The surface covered by the binder was a stretch of β-strands and adjoining loops on a single-stranded DNA-binding protein from Bacteroidales, where exposed hydrophobic side chains lay among arginines and accessible backbone groups. The binder was a helical minibinder of 64 residues. Nothing was measured in the laboratory: all structures and effects on binding were computed.

Target sequence: MSKSVNQCLIIGNVGKDPETRTLDNGVKVSTFSVATSTGGYKKQDGTDVPEKTSWHNIVAWRGIADIAEKYIHKGDKVTVFGTISYREYEKDGIKRYITDILAYDIVLGGRSESSSSRPAITESDAPQQSDFPPMQNVGDDLPF

Starting binder sequence: SRENYETLEAMYQLFREELAEAESASDRRSVRQKYQNLVRDYADMNPGRLSERVVQAYIRAIGQ

Predicted starting complex, target first:
């Protein structure tokens, strides 16, 4: 009957080539990050809105992982449809909160032209490597 | 479907690998939570594609 909804839509640029692993039973898992940016413009009243970039951890399984391995590369624009998955990680008394997006569909090339009345332009969004989340080195992500 | 059950099995393999590498009780709790959440969220993403009894069996096994 009543259903909750857990969906997200992320359109952005891939940070690094996906990392893909094939498990013993032949199932693939692939992970990559997607950057989204907001701001970086001046309001009509002259106020500057600073640019902010957010990084999103994407996890893909089976055929979607295969698509990621074969067709997604660093810098590519992608559209990700997914389900938000939350977890905690604690090490040495320090608690970290990690959010993954489980992709159930990925569109390559994305809709790079926003259809909103104020499209955000992302040509400055080449990944800042020093700001790239250390997702690949954190043992919290699948298959990581 | 069979593909979805195979995916749960793959998640269980990763769980066992990460559990074996965990160095502390806190790390083991984190690994168990990570994979219980993953199984639950994957099943929710694929409604009607996995038996609830099987999903709960994986969640229980991860909690052991």
């Amino acid at each position: 009957m009543s259903k909750s909804v857990n969906q997200c839509l992320i359109i952005g640029n891939v940070g690094k080539d996906p990392e893909t692993r094939t498990l013993d039973n032949g199932v693939k898992v692939s992970t990559f990050s997607v950057a989204t940016s907001t701001g970086g413009y001046k309001k009509q009243d002259g106020t500057d809105v600073p640019e902010k970039t957010s990084w999103h951890n994407i996890v893909a399984w089976r055929g979607i992982a295969d698509i990621a391995e074969k067709y997604i590369h660093k810098g590519d624009k992608v559209t990700v449809f997914g389900t938000i998955s939350y977890r905690e990680y604690e090490k040495d008394g320090i608690k970290r909160y990690i959010t993954d997006i489980l992709a159930y569909d990925i569109v390559l090339g994305g809709r790079s032209e926003s259809s909103s009345s104020r499209p955000a332009i992302t040509e400055s969004d080449a990944p800042q490597q020093s700001d790239f989340p250390p997702m690949q080195n954190v043992g919290d992500d699948l298959p990581f | 479907s069979r593909e979805n059950y195979e995916t749960l099995e793959a998640m269980y393999q990763l769980f066992r690998e990460e559990l074996a590498e965990a160095e502390s009780a806190s790390d083991r709790r984190s690994v168990r939570q990570k994979y219980q959440n993953l199984v639950r969220d994957y099943a929710d993403m694929n409604p009607g594609r996995l038996s609830e009894r099987v999903v709960q069996a994986y969640i229980r096994a991860i909690g052991q």

In the starting model, binder helix 1 lay across target L23, V27, W61 and R62, while helix 2 followed the target strand from S85 to E90 and reached L102 and Y104. Each candidate was made from the best design so far, called the incumbent, and compared with it. Edited positions always belong to the binder.

The first candidate carried L14->E, replacing a helix 1 leucine that rested against target L23 and W61. According to the structural model, the edit greatly decreased binding. No reliable placement of the binder was found, probably because a carboxylate is costly to strip of water and gains little against two hydrophobic side chains.

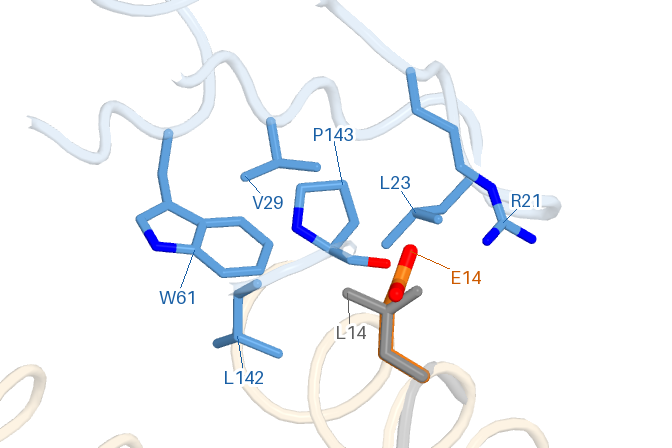
The L14->E site near target L23 and W61, with the old side chain in gray, the new one in orange and target residues in blue. These views use one predicted model apiece and draw its polar contacts as dashes; the discussion ignores those that don't recur across predictions.

The second candidate combined T7->M, where threonine touched target W61 and R62, with K34->F, where a helix 2 lysine lay against the like-charged target R87. This variant was predicted to be a weaker binder than the incumbent. Both new side chains kept those partners, but the binder shifted. Binder E18 gained a salt bridge to target R87, while binder A10 left target L23 and binder Q33 lost its hydrogen bond to the target E88 backbone. Accommodating the larger side chains may have cost more than relieving the repulsion saved.

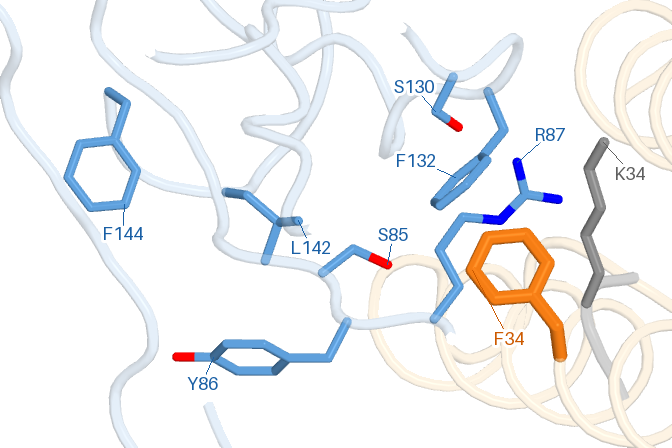
K34->F beside target S85, Y86 and R87.

Next came E3->Q, T7->Y and M11->F, all in helix 1. E3 had formed a salt bridge with target R62, T7 had touched target W61 and R62, and M11 had leaned on W61. With the binder modified in this way, its predicted affinity fell sharply. The model could not settle on a complex. Loss of the charge pair and aromatic crowding around the tryptophan were both plausible causes.

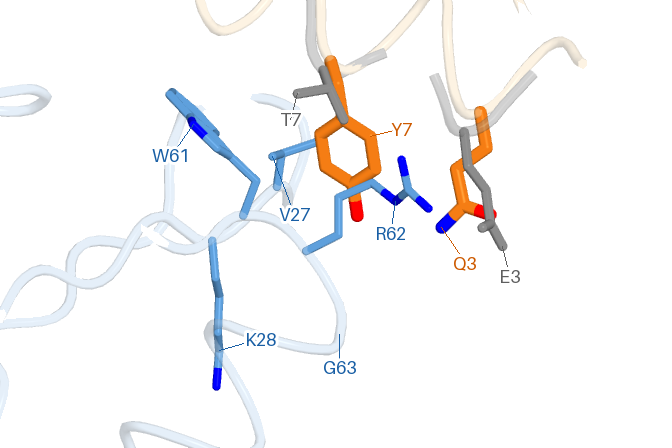
T7->Y and E3->Q near target W61 and R62.

The fourth candidate paired E9->D, at a residue that only grazed target N25, with L14->V, at the leucine against target L23 and W61. As long as these edits were included, the binder was expected to underperform the incumbent by a wide margin. Its position on the target became uncertain. Valine is hydrophobic but shorter than leucine and less favorable in a helix, which may have mattered, although aspartate is also a poor helix former.

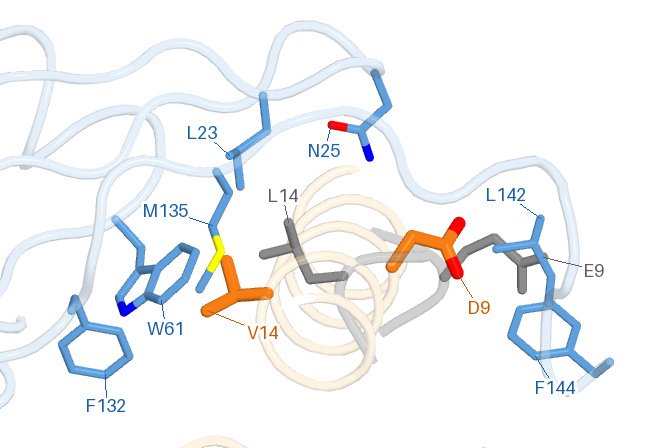
L14->V and E9->D with target L23, N25 and W61.

E6->L and A10->Y altered a glutamate linked to target N25 by a backbone hydrogen bond and an alanine nestled against target L23 and V27. For this variant, the computed affinity declined steeply. No dependable binding geometry emerged. A tyrosine ring may not have fitted where a methyl group had sat, but the change at position 6 could also have been responsible.

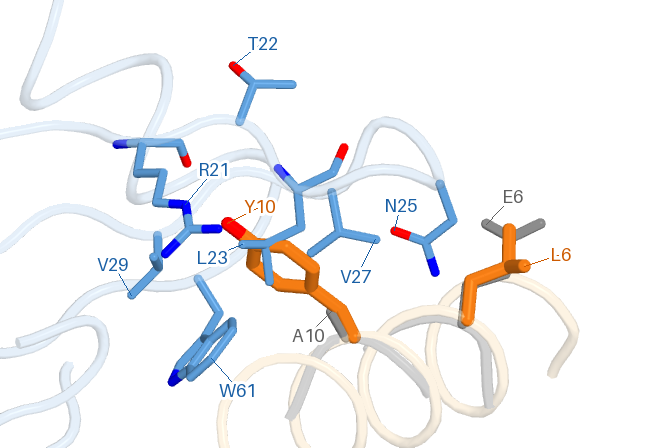
A10->Y and E6->L near target L23, N25 and V27.

E6->F changed only that glutamate, the partner of target N25. When this variant was assessed, its modelled binding was far weaker than that of the incumbent, and it could not be placed with confidence. A backbone hydrogen bond need not depend on the side chain, so the contacts did not explain the loss.

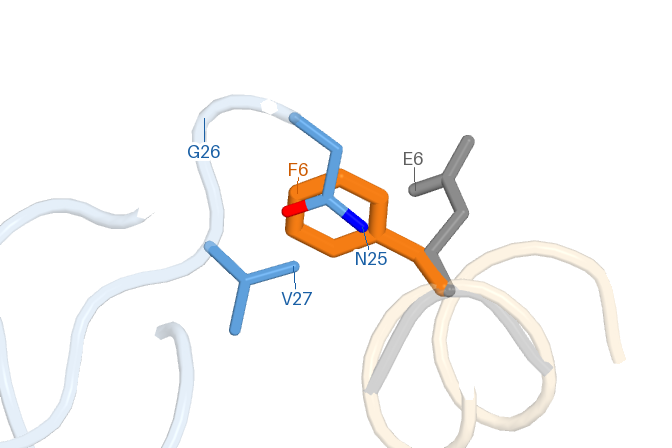
E6->F beside target N25, G26 and V27.

The seventh candidate again made L14->V opposite target L23 and W61, now with D27->P, at a helix 2 aspartate that formed a salt bridge with target K91. According to the model, the pair strongly decreased binding and left no trustworthy pose. Proline may have distorted the helix as well as removing the charge. Both candidates containing V14 had thus fared badly, though neither isolated it.

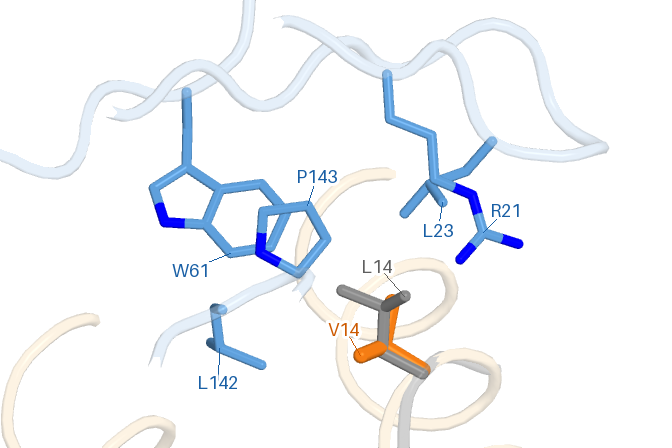
L14->V with target R21, L23 and W61.

E3->S replaced the glutamate that lay against target R62 and paired with its charge. This variant was predicted to be a much weaker binder than the incumbent. The complex was no longer well defined, suggesting that the salt bridge, which a short neutral serine cannot make, helped anchor the start of helix 1.

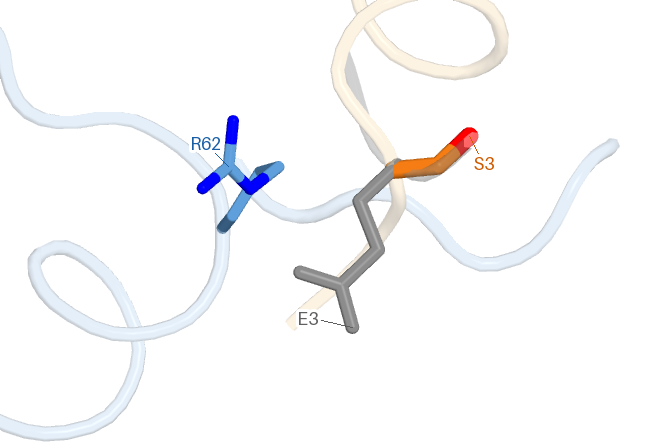
E3->S opposite target R62.

S30->N changed a helix 2 serine that touched target Y89 and hydrogen-bonded to the target E90 backbone. Through this edit, the predicted affinity rose greatly. Asparagine preserved both interactions and also packed against E90, so its longer polar side chain probably fitted the strand more closely. This candidate replaced the starting design as the incumbent.

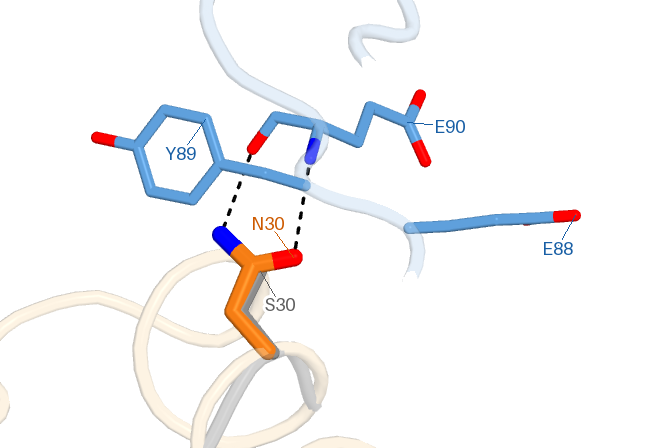
S30->N alongside target E88, Y89 and E90.

The tenth candidate added D27->E, L38->Q and S51->A. In the incumbent, L38 of helix 2 rested on target W61 and L102, whereas neither D27 nor the loop residue S51 had a persistent target contact. With these edits included, the binder was expected to outbind the incumbent. Q38 hydrogen-bonded to target W61, while E27 and A51 made no lasting contact. Elsewhere, binder S26 met target E90 and binder E17 met target Q136. An amide suits the polar edge of a tryptophan and was a plausible source of the gain, but it was not tested alone. All three edits were carried forward.

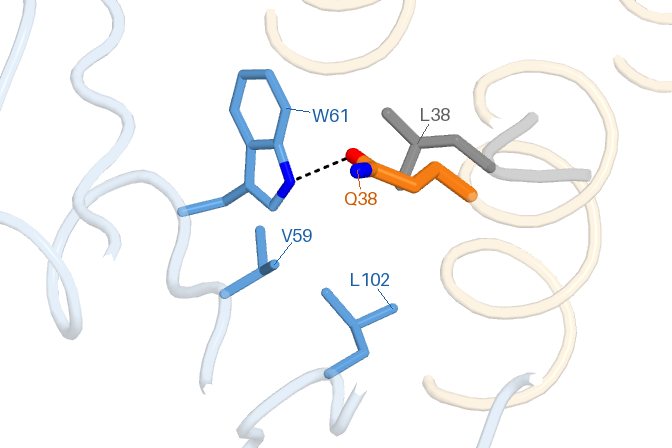
L38->Q among target V59, W61 and L102.

Q13->G and Q33->L replaced two glutamines. Q13 had lain against target L23 and D24, hydrogen-bonding to both the side chain and backbone of D24, and Q33 had touched target R87 and bonded to the target E88 backbone. For this variant, the predicted affinity declined greatly. The binder shifted, G13 had no stable partner, and L33 merely rested against E88. The missing hydrogen bonds probably contributed, and glycine may also have loosened helix 1.

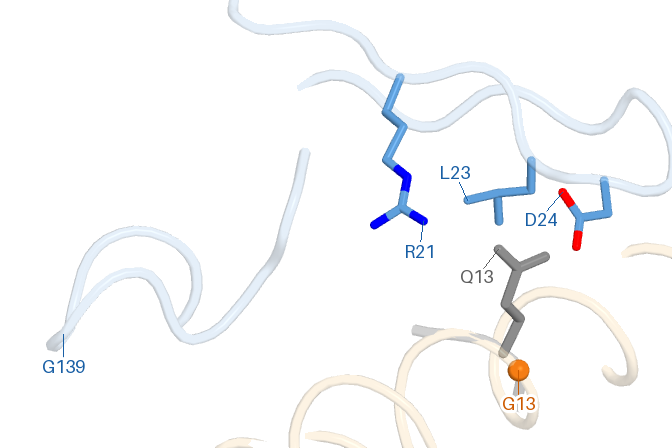
Q13->G near target L23 and D24.

The twelfth candidate joined S26->F, at a serine touching target E90, to Q33->D, at the glutamine engaging target R87 and E88. Its binding, as computed, was far weaker than that of the incumbent. F26 stayed against E90, but D33 scarcely reached R87 and made no bond to the E88 backbone. Like leucine, aspartate lacks a side-chain hydrogen bond donor, which pointed to a role for the amide, although both substitutions came with another edit.

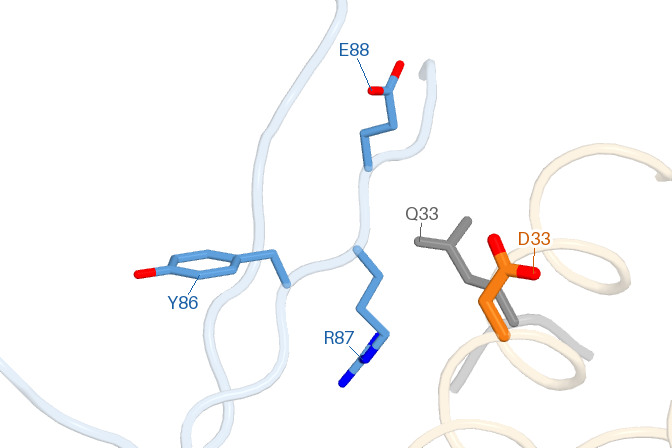
Q33->D beside target Y86, R87 and E88.

K34->F was then made alone, removing the positive charge next to target R87. According to the structural model, it greatly decreased binding. F34 still touched R87, and binder E18 again formed a salt bridge with that arginine, but the pose moved and binder N30 lost its hydrogen bond to the target E90 backbone. The rigid ring appeared to disturb the seating of helix 2, as it may have done in the second candidate.

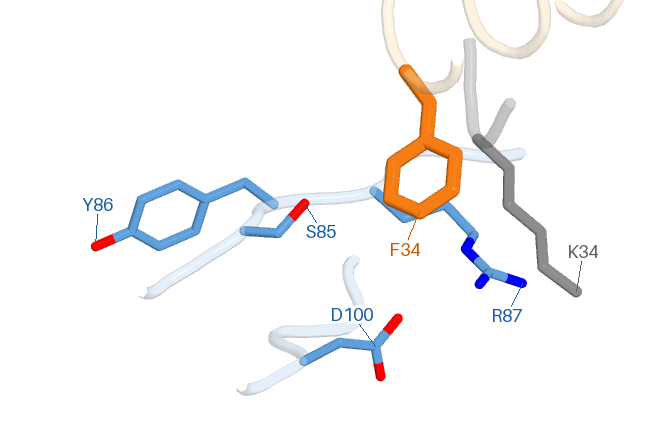
K34->F with target S85, R87 and D100.

L14->I and Y58->W altered the leucine on target W61 and a helix 3 tyrosine lying against target L142 and F144. This variant was predicted to be a weaker binder than the incumbent. I14 touched both L23 and W61 of the target, while W58, in a shifted pose, met target F132, P133 and P134 and bonded to the target D131 backbone. These new contacts did not account for the decline, and neither edit could be singled out.

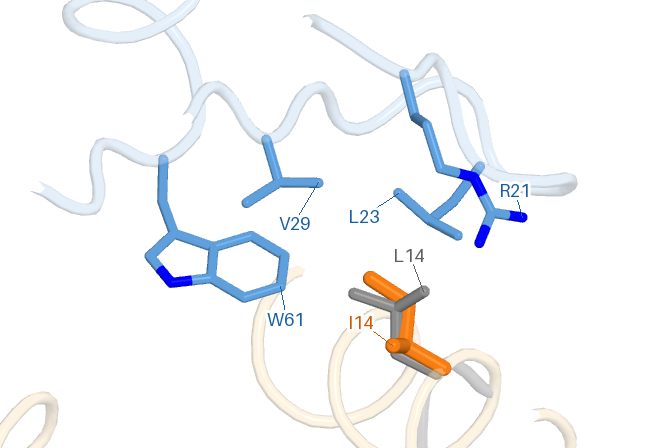
L14->I among target L23, V29 and W61.

The fifteenth candidate combined the reversion N30->S with D41->L. N30 had touched target Y89 and bonded to the target E90 backbone, and D41, further along helix 2, had touched target T83 and bonded to target S85. With the binder so modified, its predicted affinity rose. L41 settled against target T83 and L102. In the adjusted pose, S30 hydrogen-bonded to target R87 and the E88 backbone and touched F132, while binder E27 reached target Y89 and F132. Because serine had earlier been inferior to asparagine, the hydrophobic contact of leucine may have reseated the helix in a way that suited serine, though the edits were not separated. Both were carried forward.

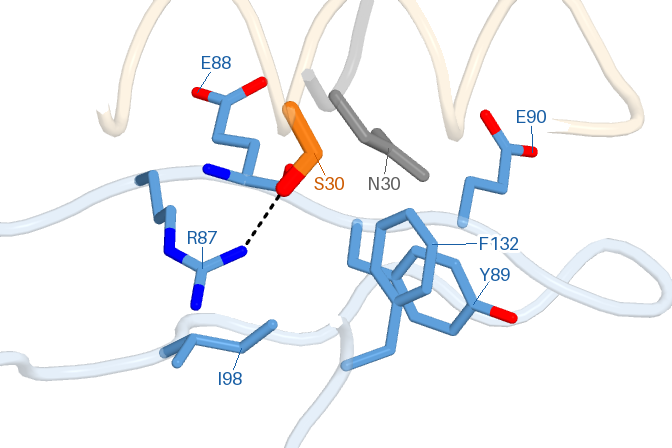
N30->S near target R87, E88, E90 and F132.

A10->S and E18->K changed the alanine against target L23 and V27 and a helix 1 glutamate close to the like-charged target D131. As long as both were present, the binder was expected to fall far short of the incumbent. No credible complex was obtained. A hydroxyl may have been unwelcome on the hydrophobic patch, and K18 may have been repelled by target R87, with which E18 had paired in other candidates.

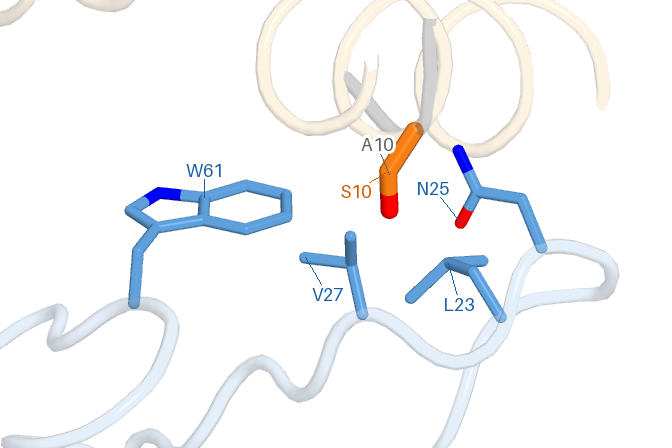
A10->S beside target L23 and V27.

V31->I, N37->Q and L41->K all lay in helix 2. V31 had brushed target F132, N37 had touched target S85 and bonded to the target Y86 backbone, and L41 had rested on target T83 and L102. For this variant, the computed affinity declined. Q37 kept the contacts of asparagine, I31 had no steady partner, and K41 lay along target T83, I84 and S85, away from L102. The binder shifted, and its E27 and S30 parted from target F132. Reduced hydrophobic packing was a likely cause, though not one attributable to a single edit.

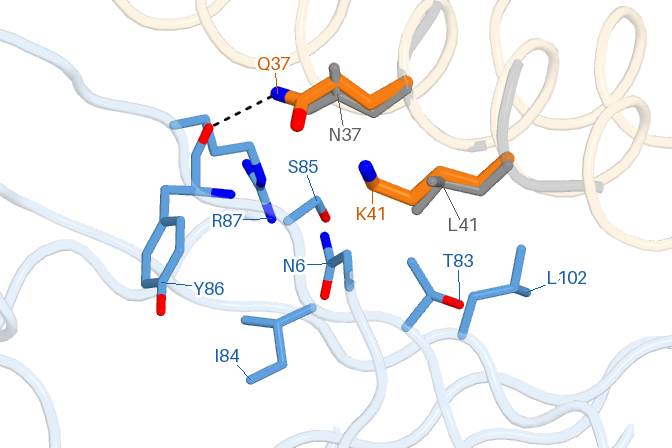
L41->K and N37->Q with target T83, S85, Y86 and L102.

The best design overall was the fifteenth candidate, which had a confidently modelled interface and was predicted to bind far better than the starting design. It retained D27->E, L38->Q, D41->L and S51->A, with position 30 restored to serine.

Final binder sequence: SRENYETLEAMYQLFREELAEAESASERRSVRQKYQNQVRLYADMNPGRLAERVVQAYIRAIGQ

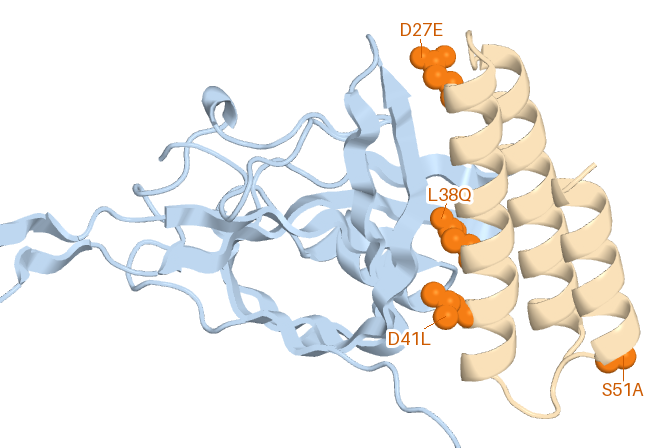
The whole final complex, with the target in pale blue, the binder in pale orange and side chains that differ from the start as orange spheres.

Taken together, the predictions favored a binder whose first helix covered target L23, V27 and W61 with a small A10, a compact T7 and the hydrophobic M11 and L14. Around that patch they favored polar residues: an acid at binder position 3 for target R62, glutamate at 6, and glutamine at 13 for target D24. On helix 2, they favored hydrogen-bonding side chains at 30, 33 and 37 for the target backbone from Y86 to E90, with the choice of serine or asparagine at 30 apparently depending on the pose. The best design also offered glutamine at 38 to target W61 and hydrophobic residues at 41 and 45 to the surface around target L102. The changes to avoid, several of them seen only in combination, were a charged or β-branched residue at 14, a bulky or polar one at 10, larger side chains at 7, hydrophobic ones at 6, phenylalanine at 34, lysine at 41, and loss of the acid at 3 or the amides at 13 and 33.